# Antibody contacts on a HotDog domain: helix, strand and loops

How can one binding surface cover greasy side chains without stranding the polar groups between them? The site considered here mixes leucines and methionines with an aspartate, several asparagines and exposed backbone. Burying the nonpolar parts is generally rewarding, but each polar group that loses its water needs a new partner.

The target is a HotDog ACOT-type domain-containing protein from Bacteroidota, possibly just one domain of it, and the binder is an antibody Fv. All structures and binding effects described here are predicted by computation, not measured in a laboratory.

Target sequence: MEGRTSAGSLAVSTEVVLPNDTNALGNLMGGRLLHWMDVNTAIAAHRHCRTIVVTAAVNNVSFGSPIKLASIVTLESKVSRAFTTSMEVSLDVYIED

Starting design: VH: EVQLVESGGGLVQPGGSLRLSCAASGFTLSSYWMSWVRQAPGKGLEWVSVIFKSGLIRYADSVKGRFTISRHNSKNTLYLQMNSLRAEDTAVYYCARDDYGFDVWGQGTTVTVSS VL: DIVMTQSPSFLSASVGDRVTITCRASQGKFNEVAWYQQKPGKAPKLLIYATDKLQSGVPSRFSGSGSGTEFTLTISSLQPEDFATYYCQQKDVNGFATFGQGTKLEIK

Computed backbone of the complex, before any changes:
Amino acid sequence: MEGRTSAGSLAVSTEVVLPNDTNALGNLMGGRLLHWMDVNTAIAAHRHCRTIVVTAAVNNVSFGSPIKLASIVTLESKVSRAFTTSMEVSLDVYIED
Amino acid sequence: EVQLVESGGGLVQPGGSLRLSCAASGFTLSSYWMSWVRQAPGKGLEWVSVIFKSGLIRYADSVKGRFTISRHNSKNTLYLQMNSLRAEDTAVYYCARDDYGFDVWGQGTTVTVSS
Amino acid sequence: DIVMTQSPSFLSASVGDRVTITCRASQGKFNEVAWYQQKPGKAPKLLIYATDKLQSGVPSRFSGSGSGTEFTLTISSLQPEDFATYYCQQKDVNGFATFGQGTKLEIK
Repeated sequence: MEGRTSAGSLAVSTEVVLPNDTNALGNLMGGRLLHWMDVNTAIAAHRHCRTIVVTAAVNNVSFGSPIKLASIVTLESKVSRAFTTSMEVSLDVYIED
Repeated sequence: EVQLVESGGGLVQPGGSLRLSCAASGFTLSSYWMSWVRQAPGKGLEWVSVIFKSGLIRYADSVKGRFTISRHNSKNTLYLQMNSLRAEDTAVYYCARDDYGFDVWGQGTTVTVSS
Repeated sequence: DIVMTQSPSFLSASVGDRVTITCRASQGKFNEVAWYQQKPGKAPKLLIYATDKLQSGVPSRFSGSGSGTEFTLTISSLQPEDFATYYCQQKDVNGFATFGQGTKLEIK
């Protein structure tokens, strides 16, 4: 696992916040965002291992404000370190209004 | 019928270890986020840990480094390995299916950490 | 890091009353809450998820709303079976969850 480049595990997802993704205030539901992050990081881990995903650690993210309807959310993840039975995945999230 | 059943609770001395199990039926455990939530006697609910569908794991600060969440997909079972137990870990431990909220709960298993 | 503070901690009300329980998050960034009912000796029961969505099988007298850091659970006409402790719960964008300290609702 040591020595594989992060480019080989790169996963990029782009989502548009649609009405069904929002609560009554027009803000992206946290559960929806978590699902998108879960899938994106799983893809990066899979590309690295090419097998069943093992335990992964992912960095925390934070946002300055709620994510609104019609925003474009880009999720970018890659394996940053790998160990025998675990890995670290780096995730970046970009918001475009 | 969707059901979660916890087991493995008991009396243990401080510094000891215990492994909790949560058997799921009526759904595939790995298709959902799964959490452990605990409740000390007479106290409120405290989230302990989650394992995501992807295998991503998070821990509450109070248990990080001491507790390990895991699952065995072919047994459809969730686990919580608890090491270096302290008196403040005394609680009823629930496993819960986690989606937008905890929509399925087990009955709980009691862990008592006492001399 | 998020702290959820419920208000009031204790509430006494009569059957038929409209009851409101408030939950305040310490941070106002990307928040949504779930609400749970717990009766003595039982596991919690999900009432509301994603701030304002009613869980299947939950009576329509229960509703949720929220704005910024403040979220409410409302029971429009209190029934005798609604005697319980109520918890709000927030999950942040990184999957960490936090419960409020609880609100014990007693029937007068």

Residues are numbered sequentially along each chain. At the start, heavy CDR-H2 lies against the target helix carrying D38 and the strand around V58. Light CDR-L1 and CDR-L3 cover target M29 to L34, and also reach N60 to G64. A script chooses the mutations, and each design is compared with the best design so far.

## 1. Heavy G55R

Heavy G55, in CDR-H2, only grazes target T55 and A56. With arginine here, the design ranks lower and is set aside. No reliable pose emerges, so its contacts are unknown. Glycine fits tight spaces and unusual backbone angles, and this loop may need one of those properties.

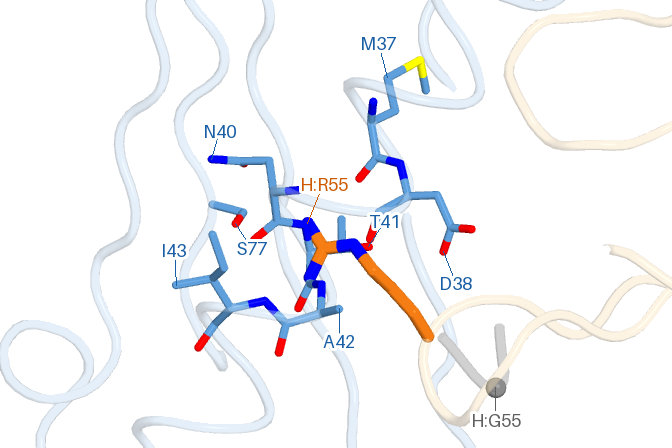
Heavy G55R is laid onto the earlier pose near target D38, T41 and A42, with the old side chain gray, the new one orange and target residues blue. Only one of the repeated predictions is pictured each time, with dashes for its possible hydrogen bonds; the text follows the consensus of the predictions, so the two can differ.

## 2. Heavy I57S and heavy Y100S

Heavy I57 brushes target T55 and A56, while heavy Y100, in CDR-H3, packs against target M29 and G31. The pair is computed to be unfavorable, and neither serine can be placed with confidence. Both mutations remove nonpolar surface, a plausible cost that cannot be divided between them.

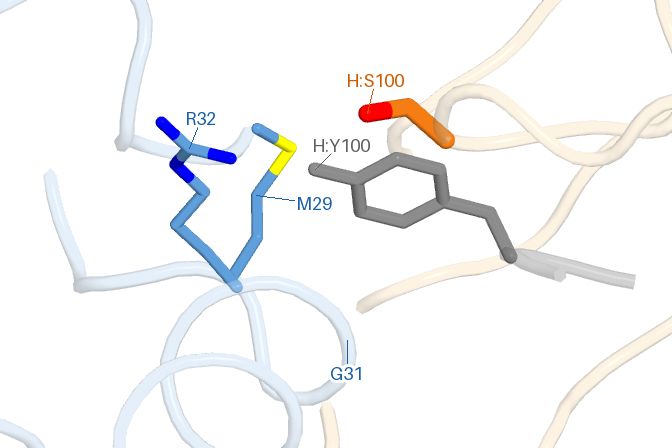
Heavy Y100S is shown with target M29, G31 and R32.

## 3. Light E32L and light N94Y

Light E32 rests on target M29 and hydrogen-bonds to the backbone of G30 and G31. Light N94 lies against target N60 and V61, bonding to the V61 backbone. This design is inferior by the score, and its pose is uncertain. Leucine cannot make side-chain hydrogen bonds and tyrosine has a different reach from asparagine, so either could leave target backbone without a partner.

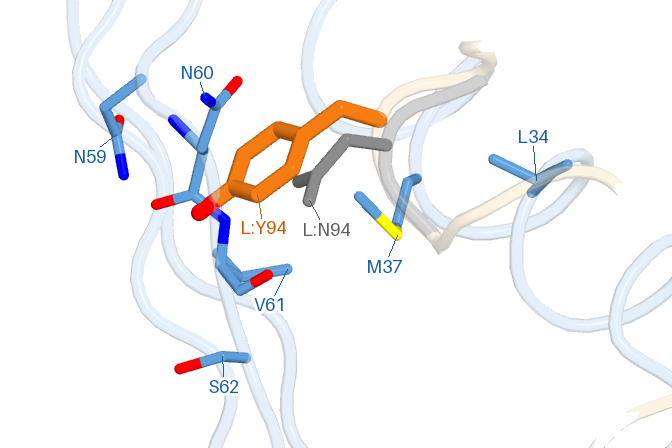
Light N94Y is laid onto the earlier pose near target N59, N60 and V61.

## 4. Light K29R and light A50D

Light K29 contacts target G64, and light A50 sits against target M29. Together the mutations rank lower, with no dependable pose. Arginine keeps the positive charge, whereas aspartate brings a new charge beside a methionine. That mismatch is a reasonable suspect, though it is not isolated.

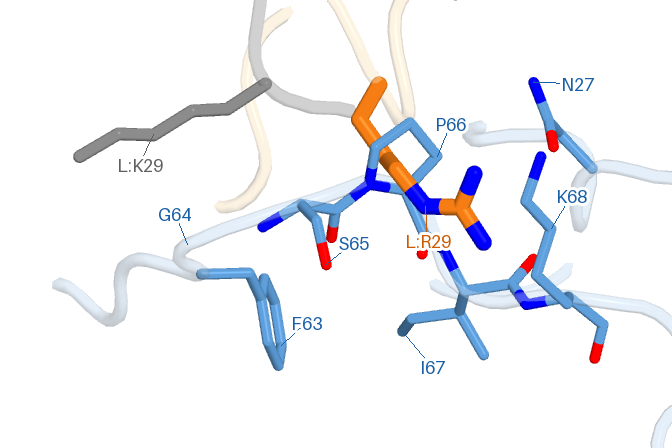
Light K29R is laid onto the earlier pose near target G64, S65 and P66.

## 5. Heavy Y100H and light G28R

Heavy Y100 covers target M29 and G31, while light G28, in CDR-L1, has no steady target contact. The combination is computed to be unfavorable and gives no trustworthy arrangement of the complex. Histidine offers a smaller, more polar ring, and arginine may restrict a loop that glycine leaves flexible. Either could matter.

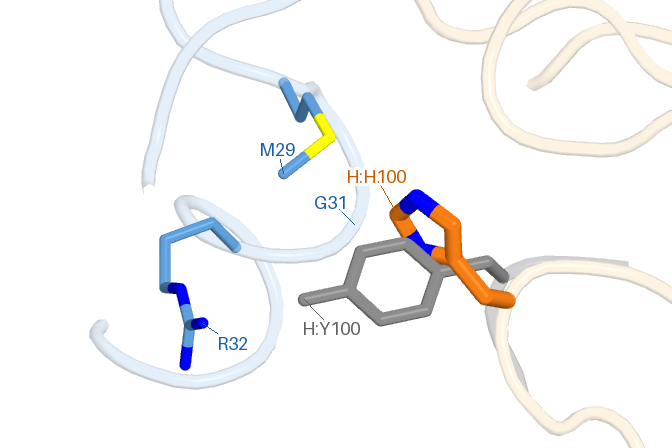
Heavy Y100H is laid onto the earlier pose beside target M29, G31 and R32.

## 6. Heavy S54N and light F30S

Heavy S54 hydrogen-bonds to target D38 through both backbone and side chain, and touches A42. Light F30 packs against target G30 and L33. The design ranks lower, and its contacts remain unresolved. Losing the phenyl ring plausibly uncovers a nonpolar patch, while the effect of the asparagine cannot be separated out.

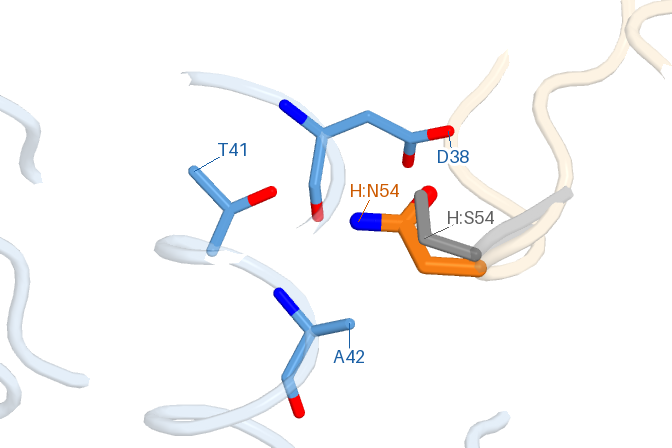
Heavy S54N is laid onto the earlier pose near target D38, T41 and A42.

## 7. Heavy F52Y and heavy K53S

Heavy F52 leans on target D38, and heavy K53 hydrogen-bonds to target H35. By the score this pair is inferior, and the pose is not well defined. The added hydroxyl may crowd the interface, or serine may be too short to reach the histidine.

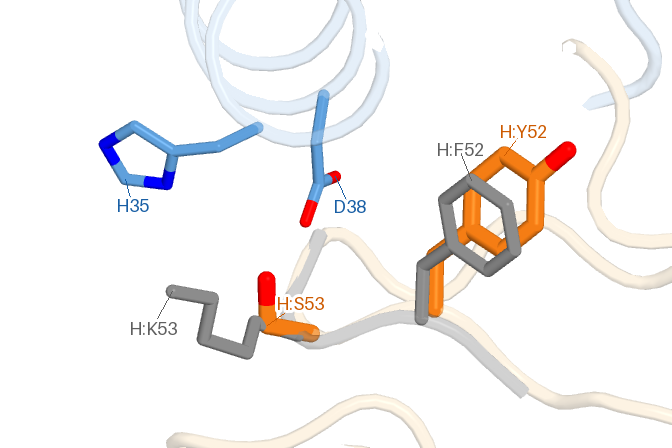
Heavy F52Y and K53S are laid onto the earlier pose with target H35 and D38.

## 8. Heavy F52D and light D52S

Heavy F52 again starts against target D38, while light D52 hydrogen-bonds to the backbone of target A24. The result ranks lower, without a credible pose. A carboxylate next to target D38 would be expected to repel it, although losing the light-chain hydrogen bond could also contribute.

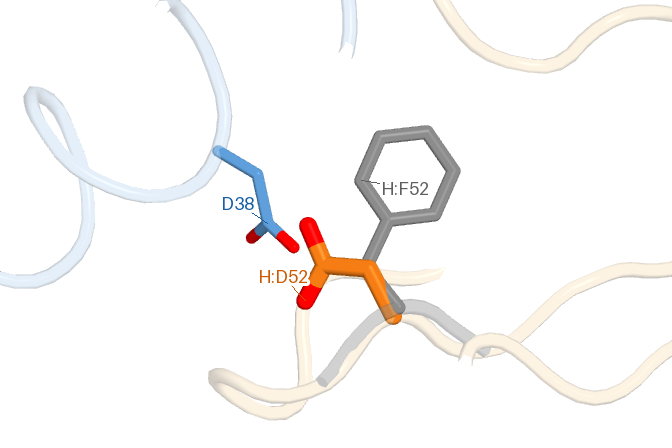
Heavy F52D is laid onto the earlier pose beside target D38.

## 9. Heavy I57N and light N94M

Heavy I57 makes glancing contact with target T55 and A56. Light N94 touches target N60 and bonds to the V61 backbone. These mutations are computed to be unfavorable, and the new side chains have no reliable placement. As in design 3, the amide at light 94 is lost, which suggests that it matters, but both designs carry a second mutation.

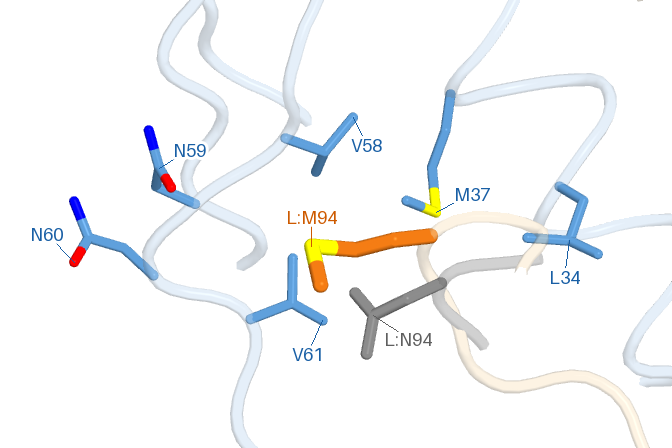
Light N94M is shown with target V58, N59, N60 and V61.

## 10. Heavy Y100N

Here the tyrosine on target M29 and G31 is the only residue changed. The design is inferior by the score and has no confident geometry. Asparagine can still hydrogen-bond, so the likely loss is the reach and broad face of the ring, which suits a methionine and the flat surface over a glycine.

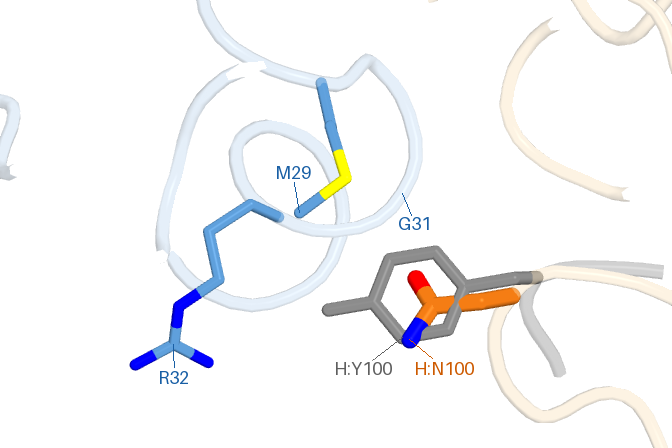
Heavy Y100N is shown with target M29, G31 and R32.

## 11. Light D92E

Light D92, in CDR-L3, scarcely touches target L34. Lengthening it by one methylene ranks lower and leaves the pose in doubt. Target contacts do not explain this result. The shorter aspartate may help shape its own loop.

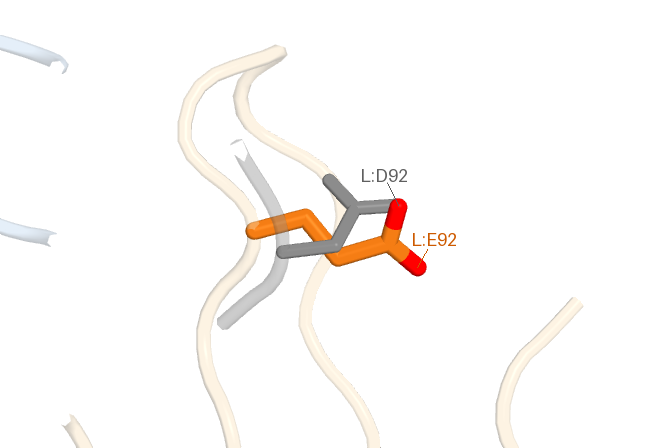
Light D92E is laid onto the earlier pose, with no target residue close enough to draw.

## 12. Heavy Y100P

Proline replaces the heavy Y100 ring that lies over target M29 and G31. This is computed to be unfavorable, with no settled pose, and the starting design remains the best design so far. Proline constrains the backbone, but serine, histidine, asparagine and proline all lack tyrosine's large aromatic surface, which is the simplest shared explanation.

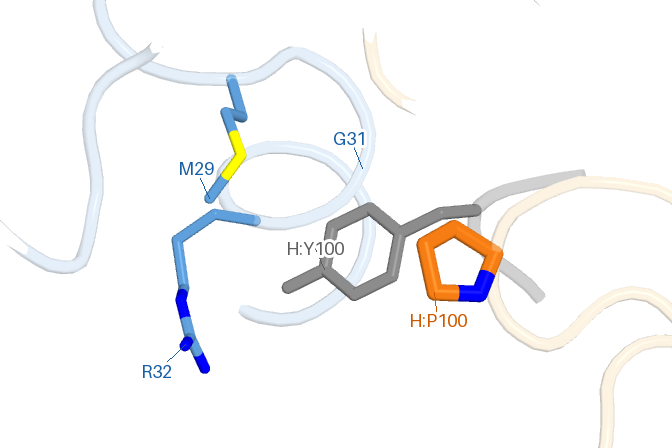
Heavy Y100P is laid onto the earlier pose beside target M29, G31 and R32.

## 13. Heavy F52L

Heavy F52, which packs against target D38, becomes leucine. The design ranks higher and is carried forward as the best design so far.

Leucine keeps the D38 contact. In addition, heavy S54 now touches target T41, and heavy Y100 hydrogen-bonds to target R32. A smaller nonpolar side chain may let the loops settle closer. This fits the earlier designs, in which tyrosine adds bulk and aspartate adds charge.

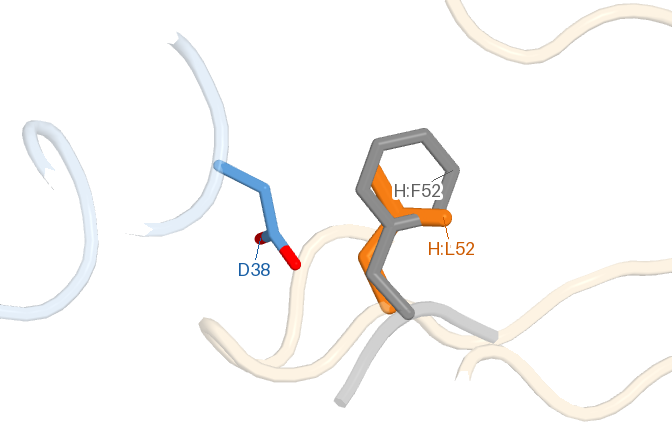
Heavy F52L is shown with target D38.

## 14. Light G28K and light N31D

Neither light G28 nor light N31 has a steady target contact. Added to heavy F52L, the pair ranks far lower and is dropped. The pose is unreliable, and there is no lost contact to blame, so a disturbance of CDR-L1 is one possibility.

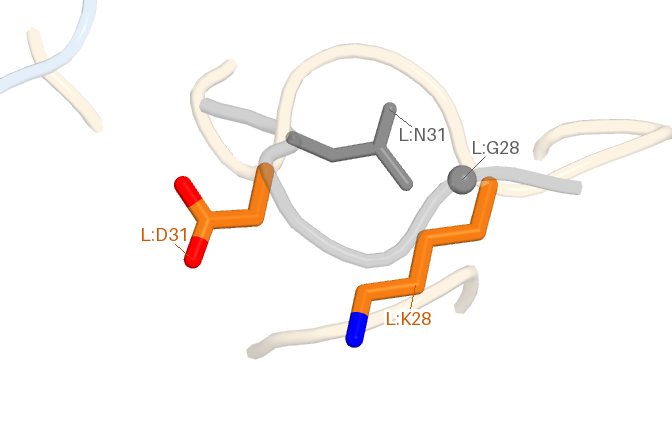
Light G28K and N31D are shown, with no target residue close enough to draw.

## 15. Light G28K

The same glycine, with no stable hold on the target, now changes alone. The design is far inferior by the score, again without a dependable pose. Lysine is therefore sufficient for a large loss, while the effect of light N31D remains unknown. Together with the arginine in design 5, this suggests that the loop needs glycine's flexibility or tolerates a long cation poorly.

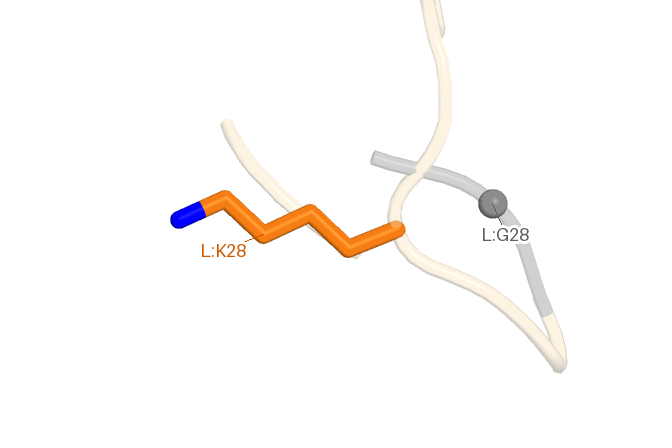
Light G28K is laid onto the earlier pose, with no target residue close enough to draw.

## 16. Heavy S54K and light K29F

In the best design so far, heavy S54 hydrogen-bonds to target D38 through backbone and side chain and packs against D38, T41 and A42. Light K29 just skims target G64. The pair ranks far higher and is kept.

The pose shifts. Heavy K54 retains the backbone bond to target D38 and lies along D38, V39 and A42. Light F29 packs against target S65 and P66, while its backbone bonds to N23 and N27. Heavy W33 gains contact with target G31, heavy L52 gains L34, and the heavy G55 backbone bonds to D38. In exchange, heavy W33 loses its bond to target D38, heavy L56 leaves A57, and heavy R58 loses its bond to N60.

An aromatic ring suits proline, and lysine's long chain can cover a helix surface. Both may help, but neither mutation is tested alone.

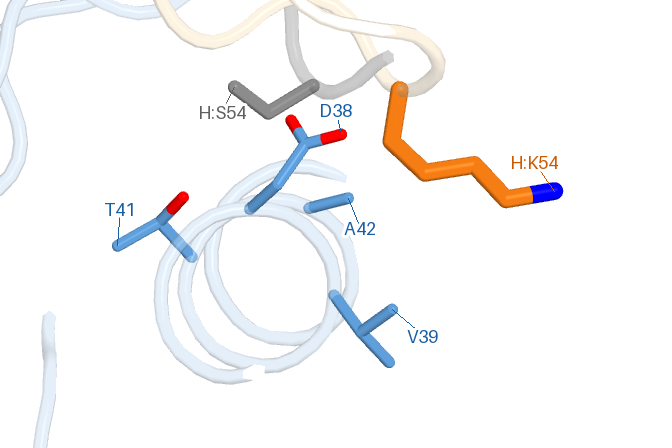
Heavy S54K is shown with target D38, V39, T41 and A42.

## The resulting complex

The overall best is design 16, carrying heavy F52L, heavy S54K and light K29F. It ranks far higher than the start, and its predicted interface is moderately confident.

Final design: VH: EVQLVESGGGLVQPGGSLRLSCAASGFTLSSYWMSWVRQAPGKGLEWVSVILKKGLIRYADSVKGRFTISRHNSKNTLYLQMNSLRAEDTAVYYCARDDYGFDVWGQGTTVTVSS VL: DIVMTQSPSFLSASVGDRVTITCRASQGFFNEVAWYQQKPGKAPKLLIYATDKLQSGVPSRFSGSGSGTEFTLTISSLQPEDFATYYCQQKDVNGFATFGQGTKLEIK

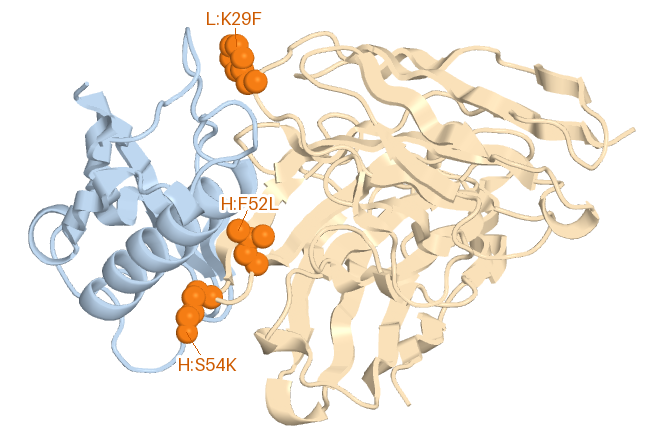
The whole final complex shows the target in pale blue, the binder in pale orange and the side chains that differ from the start as orange spheres.

## What this target wants from a binder

The predictions favor surrounding target D38 with backbone hydrogen bonds, supplied by heavy residues 53 to 56, and with compact nonpolar packing from leucine at heavy 52. Heavy G55 and I57 pair with the backbone of target A56, and heavy R58 bonds to the backbone of V58 and N59. The amide of light N94 serves the backbone of target V61.

Nonpolar side chains cover the rest: heavy W33 on target G31 and L34, light F30 on G30, and light V93 on L33 and F63. Lysine at heavy 54 and phenylalanine at light 29 are favored as a pair.

The predictions argue against long cations in place of the glycines at heavy 55 and light 28, and against glutamate at light 92. They also disfavor smaller replacements for heavy Y100, although that tyrosine is not among the final pose's contacts. With less certainty, because the evidence comes from paired mutations, they discourage acidic residues beside target D38 or M29 and the removal of side chains that bond to target backbone.